Editing a nanobody against a Streptomyces chartreusis cupin domain-containing protein

The target, a cupin domain-containing protein: MCQTVFQPGTGLPLHSHNVEESVLILEGEATAEIAGEFFDLETGQATWVPAGVPHRLFNRGQGVMRIHWVYGGRDVTRTITATGETFEHLSTHDRGGAPTT

The starting nanobody (VHH): QVQLVESGGGLVQAGGSLRLSCAASGRTLSILAMGWFRQAPGKEREFVAAINLVTGTTYYADSVKGRFTISRDNAKNTVYLQMNSLKPEDTAVYYCAADSLGDDNLRSDDKEYWGQGTQVTVSS

Co-folded model of the target and the binder:
Amino acid sequence: MCQTVFQPGTGLPLHSHNVEESVLILEGEATAEIAGEFFDLETGQATWVPAGVPHRLFNRGQGVMRIHWVYGGRDVTRTITATGETFEHLSTHDRGGAPTT
Amino acid sequence: QVQLVESGGGLVQAGGSLRLSCAASGRTLSILAMGWFRQAPGKEREFVAAINLVTGTTYYADSVKGRFTISRDNAKNTVYLQMNSLKPEDTAVYYCAADSLGDDNLRSDDKEYWGQGTQVTVSS
Repeated sequence: MCQTVFQPGTGLPLHSHNVEESVLILEGEATAEIAGEFFDLETGQATWVPAGVPHRLFNRGQGVMRIHWVYGGRDVTRTITATGETFEHLSTHDRGGAPTT
Repeated sequence: QVQLVESGGGLVQAGGSLRLSCAASGRTLSILAMGWFRQAPGKEREFVAAINLVTGTTYYADSVKGRFTISRDNAKNTVYLQMNSLKPEDTAVYYCAADSLGDDNLRSDDKEYWGQGTQVTVSS
């Protein structure tokens, strides 16, 4: 199970993956940017992003934002939209640890 | 995308004060942090101050603590740098920067947007 916690006022740079991605908001609230559009999300809501589509999540709330995320394949890459640089998006398994809850 | 426009630079005598402004426009919903860097001739660009626009948390380089204050006006999408007790070594081009990461990362490599800079010259 893949989870990430965002502190208030934190987010990700705009990026895309070589596979699709689903994200469920487990706690708090989120702002999503998907294909240039902004969406407000609350706990229990989810996004689905096709492969290659630029997207990101922000925590503009005052509490933590906890998400569950799933990729639609393995050997996932992350491409930073601003630079075009592509990285292998490694799971915490490559570091011998469990995903953050 | 996001545009950052600095103002308020100029020539001032040592011990004096200046107030810099940086106005953000465009897709500002993505901006979680804003701050200031400076670059003197022949030197690397260095961090000065930053503020998280959500939490209000501020960060300062050791060289400016107690003399500089960063603040925000979220309604105007603007941050300010109040520079007091200015010294000749504060002479530099001051750049506004912004990012959507919002952490306390003070590295210039992580800033997504930059202004064109405003010159601050402190004479002795």

The site on the target combines strand residues, including E33, F38, R56 and F58, with loops spanning P8 to P13 and N59 to Q62. It offers aromatic rings, charged side chains and exposed backbone. Numbering runs sequentially along each chain, without an antibody scheme. All structures and binding outcomes here come from computation, not experiment. Each mutant is made from the best nanobody so far, the parent, and compared with it.

The first mutant is L32I/N52Y/Y113E. In the nanobody, L32 (CDR1) rests against target G9, T10, F58 and R60, N52 (CDR2) hydrogen-bonds to the target's G9 backbone, and Y113 (CDR3) has no lasting contact. Judged against the parent, these edits greatly diminish predicted binding. No reliable pose emerges. A branch nearer the backbone at 32 or a ring at 52 may crowd the target loop.

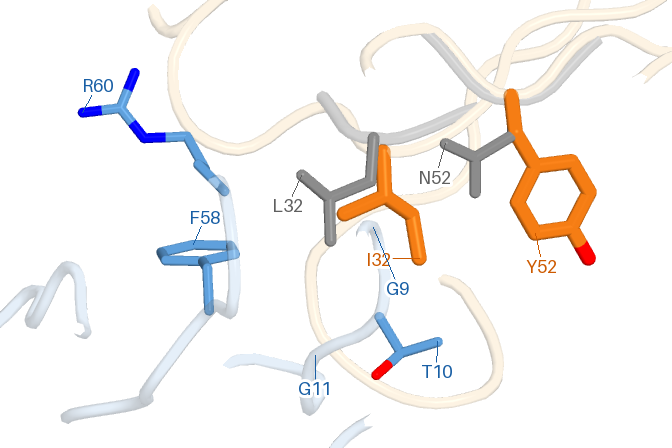
L32I and N52Y, with old side chains gray, new ones orange, and target G9, T10, F58 and R60 blue. These views use one predicted model apiece and draw its polar contacts as dashes; the description keeps to bonds found in a majority of the models.

L32Y/S100N changes the same leucine along with S100 in CDR3, which hydrogen-bonds to target R56. The nanobody is now predicted to bind far less readily. Its placement is uncertain, though tyrosine could simply be too large for the space leucine fills.

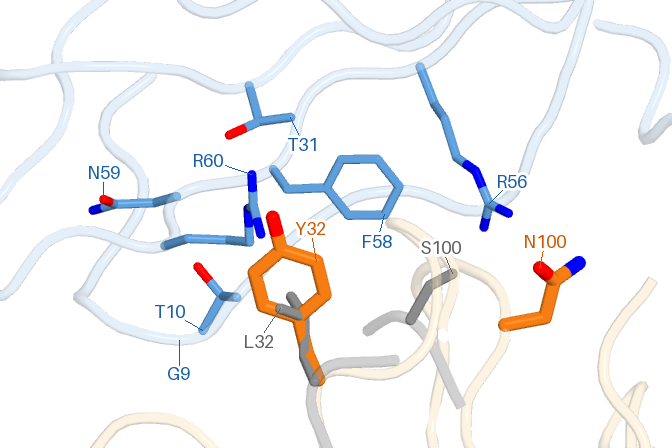
L32Y and S100N with target G9, T10, R56 and F58.

S30K/L101M replaces a CDR1 serine lying against target F38 and F58, and a CDR3 leucine that touches target L12 and P13 and pairs backbones with G11. Modelled binding strength is higher than the parent's, so both edits carry forward. K30 keeps F38, forms a salt bridge with target E33 and hydrogen-bonds through its backbone to R56. M101 touches only P13 in this model, and the S100 side chain loses its bond to R56. The new charge pair is a plausible source of the gain, but neither edit is tested alone.

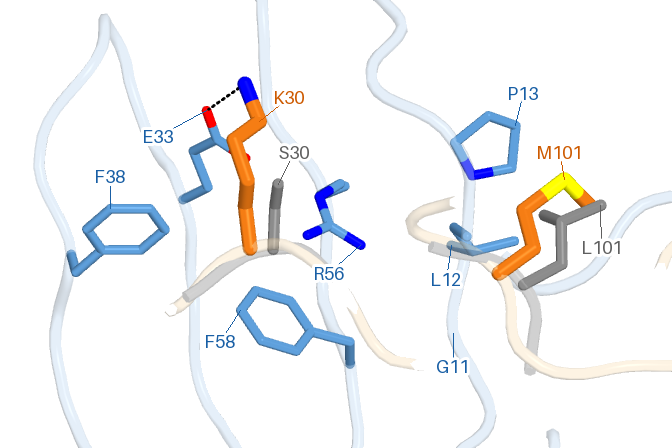
S30K and L101M with target P13, E33, F38 and R56.

L32Q/N52E alters the leucine over target G9, T10 and F58 and the asparagine bonded to G9. With these in the sequence, expected affinity is much lower. The model finds no convincing pose. Glutamine puts a polar group where leucine packed, and glutamate cannot donate a hydrogen bond as asparagine can, so either might be responsible.

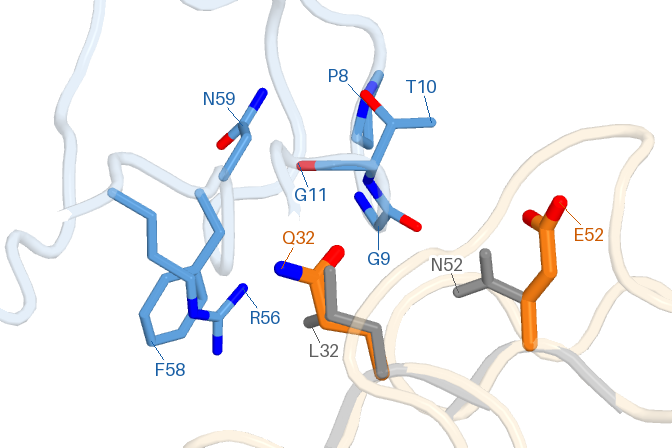
L32Q and N52E beside target G9, T10 and F58.

L32M/V54T pairs another edit at 32 with one at V54 in CDR2, which sits against target P8, G9 and R60 and bonds through its backbone to Q62. This mutant is predicted to be a much weaker binder than the parent, and it has no dependable pose. Both edits are conservative, which suggests that at least one of these positions is particular about shape or polarity.

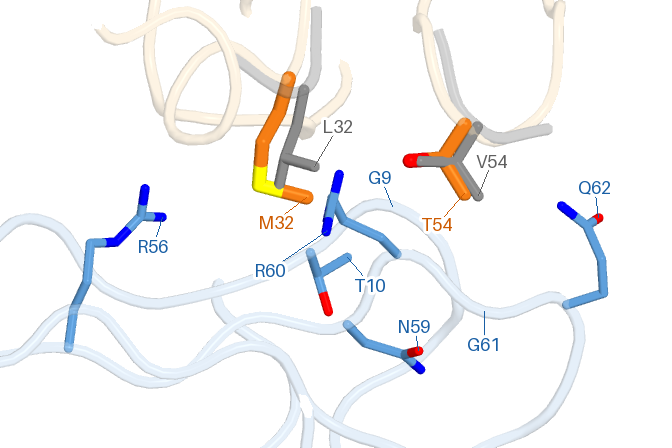
L32M and V54T near target G9, T10, R60 and Q62.

N52Y/V54L/S100G changes the CDR2 pair beside target G9, plus S100, whose backbone now bonds to target R56. Against the parent, computed binding is sharply diminished. The complex is poorly defined. Extra bulk in CDR2 or a looser CDR3 backbone with glycine could account for that.

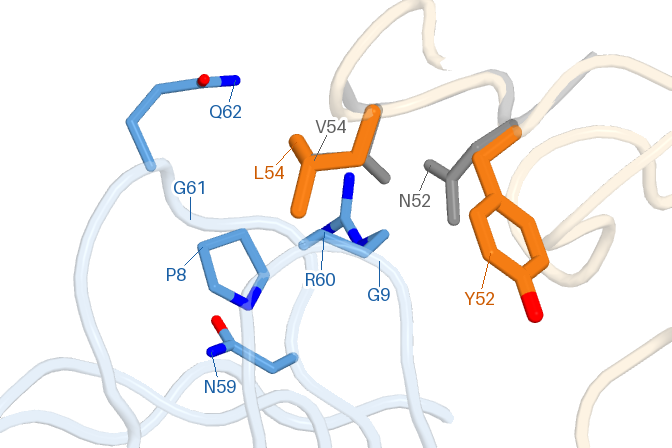
N52Y and V54L with target P8, G9, R60 and Q62.

K30R/N52T/S100D edits the lysine paired with target E33, the asparagine bonded to G9 and the serine at R56. The nanobody is expected to bind much less readily. R30 retains the salt bridge and D100 the backbone bond, but T52 makes no steady contact. Losing the G9 bond is the most visible explanation, although the other edits may contribute.

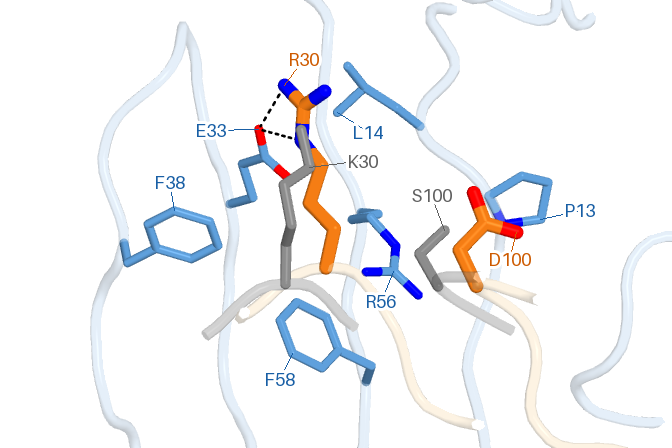
K30R and S100D with target E33, F38 and R56.

L29I/N105K changes a CDR1 leucine lying on target F38 and R60, and a CDR3 asparagine with no regular partner. Predicted binding strength rises above the parent's, and this mutant becomes the parent. I29 touches the same residues and K105 stays unengaged, so the contacts do not explain the gain.

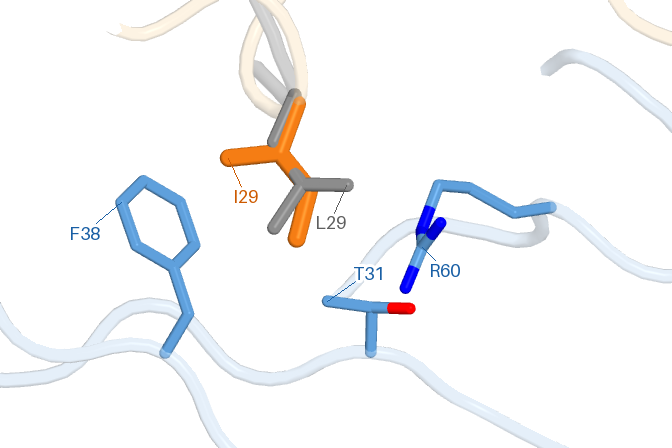
L29I beside target T31, F38 and R60.

D104E/D109T/D110Y replaces CDR3 aspartates, none in steady contact with the target. Once these edits are in, computed affinity is about unchanged, and the parent stays. Y110 reaches target T83, while E104 and T109 find no partner. An added contact evidently need not bring a net benefit.

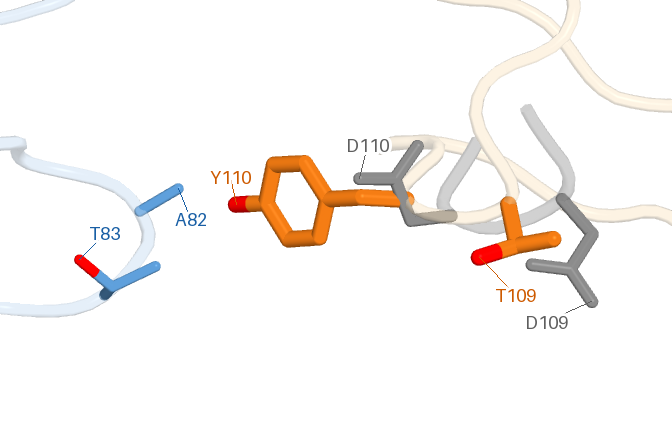
D109T and D110Y with target A82 and T83.

I29V/S100T/G102R involves the isoleucine on target F38 and R60, the serine at R56, and a CDR3 glycine that grazes G9. The result is a far weaker predicted binder than the parent, with no trustworthy pose. Valine may pack less fully, or the larger CDR3 side chains may not fit so close to the target.

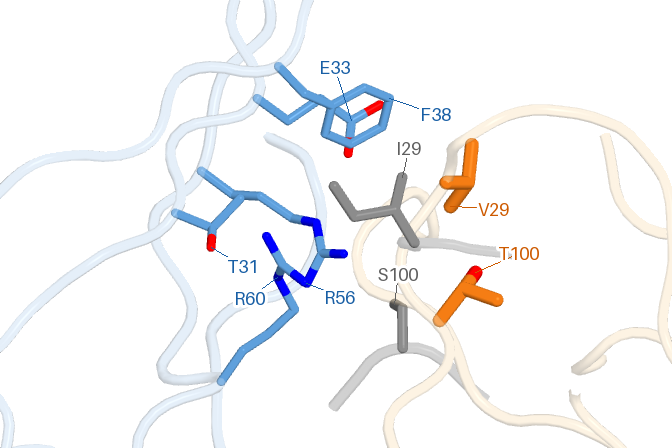
I29V and S100T with target F38, R56 and R60.

R27M/K30Y removes positive charges from CDR1. In this parent's model both old residues lean on target F38, and the K30 backbone bonds to R56. The edits greatly diminish modelled binding. M27 keeps F38, Y30 lies against E33, F38 and R56 and hydrogen-bonds to E33, and nanobody I29 gains target F58. That added packing may be a poor substitute for positive charge near the acidic E33.

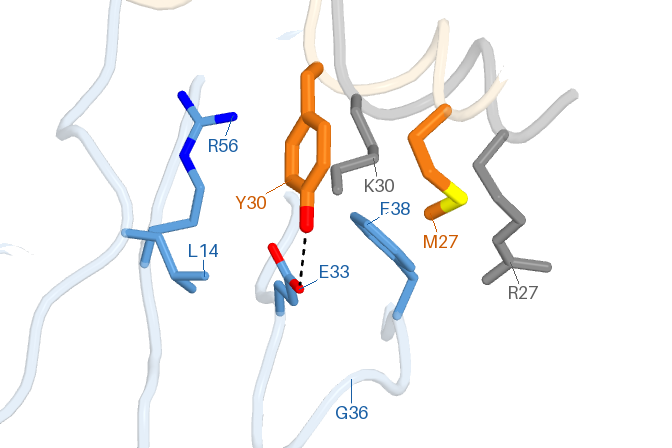
R27M and K30Y with target E33, G36, F38 and R56.

D104E/D110Y/K111A changes CDR3 residues that have no persistent target contact. The nanobody is now predicted to bind more readily, and these edits join the parent. None of the new residues holds a contact either, so the interface offers no explanation. The earlier D104E/D109T/D110Y was neutral, which points to K111A, keeping D109, or both, perhaps through loop shape or charge.

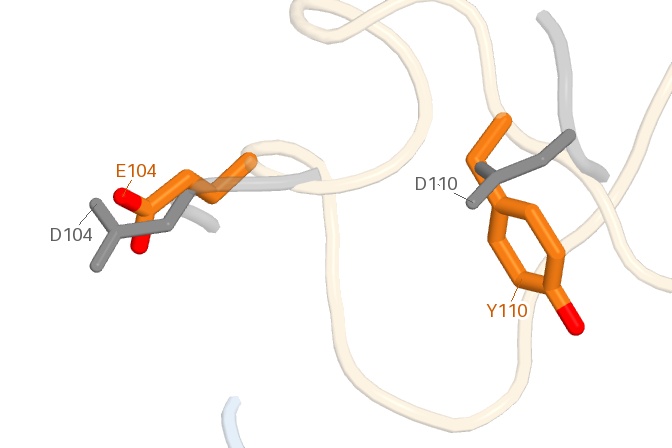
D104E and D110Y, with no target residue near enough to draw.

V54W/T55V edits the valine against target P8, G9 and R60, and its CDR2 neighbor, which rests on P8. Computed binding strength falls far below the parent's. No clear pose is found. Tryptophan probably needs more room than this loop provides, though losing the threonine hydroxyl could also matter.

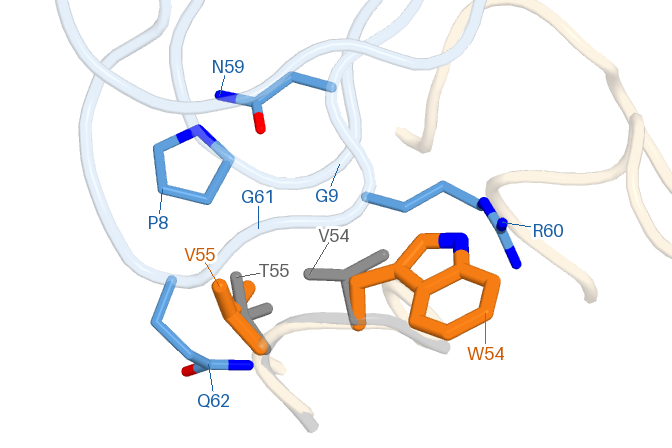
V54W and T55V near target P8, G9, R60 and Q62.

M101G/R107M replaces the methionine, which in this parent covers target L12 and P13 and pairs backbones with G11, and a CDR3 arginine with no stable contact. With these edits, expected affinity is much lower. G101 only brushes G11, and M107 is unengaged. The side chain at 101 likely both supplies packing and holds the backbone in place for its hydrogen bond.

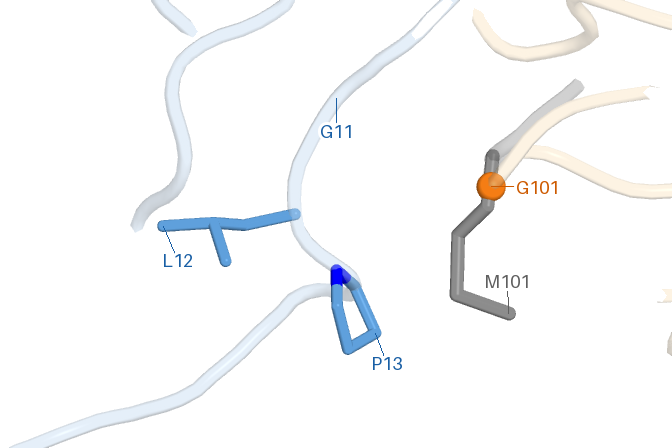
M101G beside target G11, L12 and P13.

R27Q/I29F changes the arginine that now touches target F38 and bonds to the G36 backbone, and the isoleucine on F38 and R60. This mutant is modelled as a much weaker binder. F29 keeps the same partners, but Q27 hardly reaches F38, and nanobody K30 loses its bonds to target E33 and R56. The edits seem to disturb how the surrounding CDR1 loop sits.

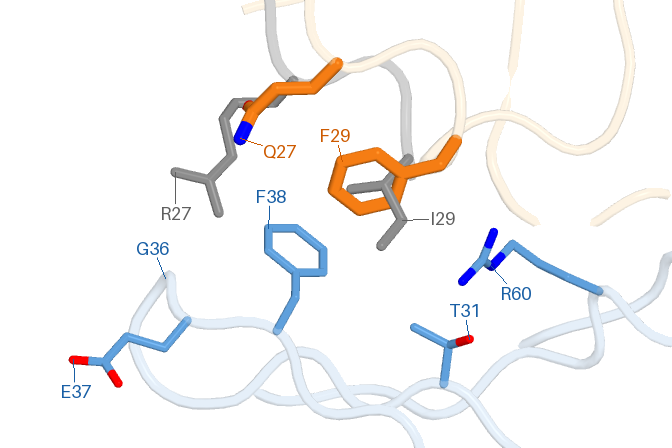
R27Q and I29F with target G36, F38 and R60.

I29K/K30L/N52T alters the residues that meet target R60, E33 and G9, respectively. Compared with the parent, predicted binding is greatly diminished. The nanobody cannot be placed with confidence. Each edit has a possible cost: lysine brings like charge toward R60, leucine cannot pair with E33, and threonine failed to hold G9 earlier.

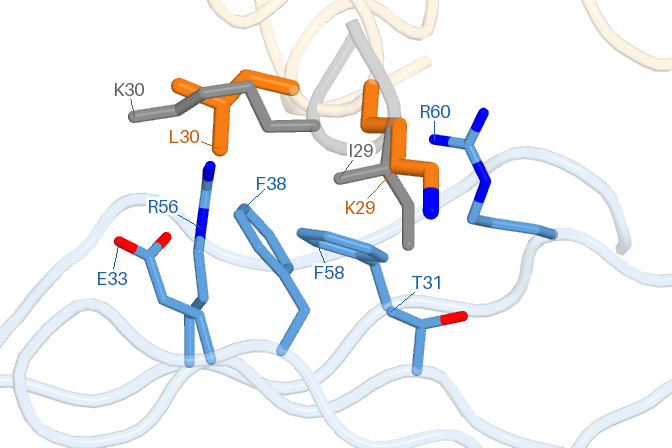
I29K and K30L with target E33, F38 and R60.

K30W/S100Q replaces the lysine bridging to target E33 and the serine whose backbone bonds to R56. The nanobody is expected to bind far less readily. There is no settled pose to inspect, but the lost charge pair and added bulk around R56 are reasonable suspects.

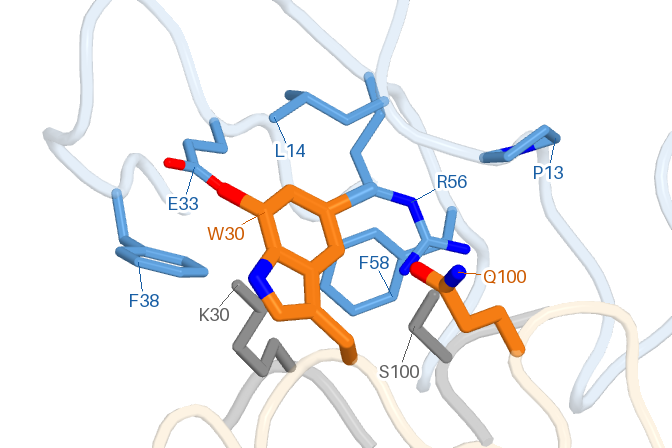
K30W and S100Q with target E33, F38, R56 and F58.

S100W/M101S edits the CDR3 neighbors that engage target R56 and the G11 to P13 stretch. Modelled binding strength is far lower than the parent's. W100 has no steady partner, S101 merely grazes G11, and nanobody K30 loses its bond to R56. Nanobody L32, N52 and D103 pick up target R60, P8 and T10, respectively, suggesting a shifted fit that does not repay the losses.

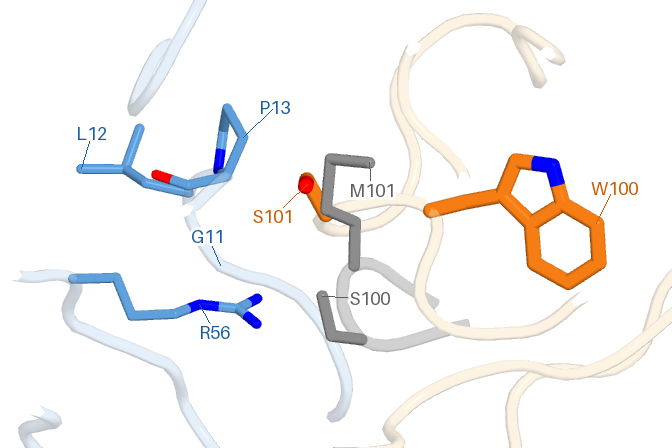
S100W and M101S with target G11, L12, P13 and R56.

N52L/M101L replaces the asparagine bonded to target G9 and returns the methionine on L12 and P13 to the original leucine. Once both are in, predicted affinity is much lower. L101 keeps the G11 bond and P13, whereas L52 loses hold of the target. Since leucine at 101 supported a pose in the starting design, the missing amide at 52 is the likelier cause.

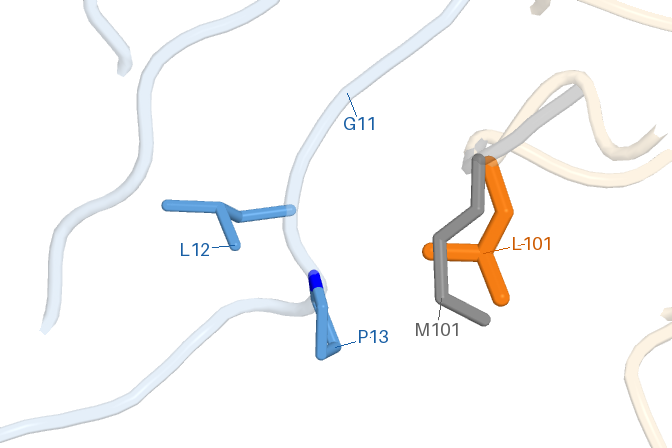
M101L beside target G11, L12 and P13.

The best design overall is L29I/S30K/L101M/D104E/N105K/D110Y/K111A. It has a confidently modelled interface and is predicted to bind far better than the start.

Its sequence: QVQLVESGGGLVQAGGSLRLSCAASGRTIKILAMGWFRQAPGKEREFVAAINLVTGTTYYADSVKGRFTISRDNAKNTVYLQMNSLKPEDTAVYYCAADSMGDEKLRSDYAEYWGQGTQVTVSS

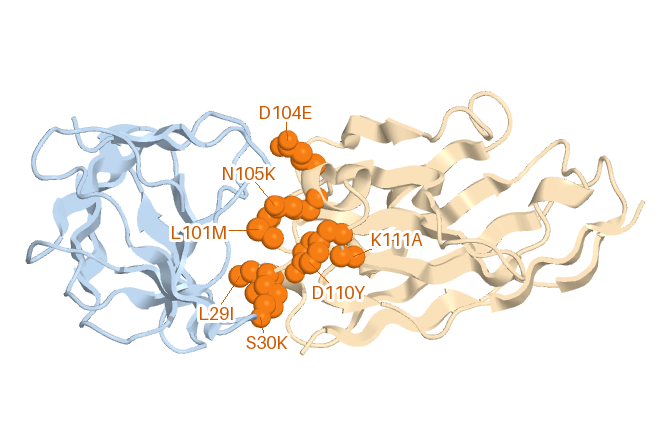
The whole final complex, with the target pale blue, the nanobody pale orange and side chains that differ from the start as orange spheres.

For this target, the predictions favor a CDR1 that combines positive charge with aliphatic packing. That means R27 reaching target G36 and F38, K30 pairing with E33, I29 on F38 and R60, and L32 over G9, T10 and F58. In CDR2 they favor asparagine at 52 for the target's G9 backbone, with compact V54 and T55 beside P8. In CDR3 they favor a small serine at 100, its backbone bonded to target R56, and a long hydrophobic residue such as methionine at 101 along G11 to P13.

The predictions disfavor replacing nanobody L32, N52 or S100, enlarging V54, removing the charges at 27 and 30, and shrinking 101. Those edits all came in combinations, so each individual preference is an inference. The nanobody's positions 104, 105 and 109 to 111 look more tolerant and are reasonable places to explore while the main contacts stay intact.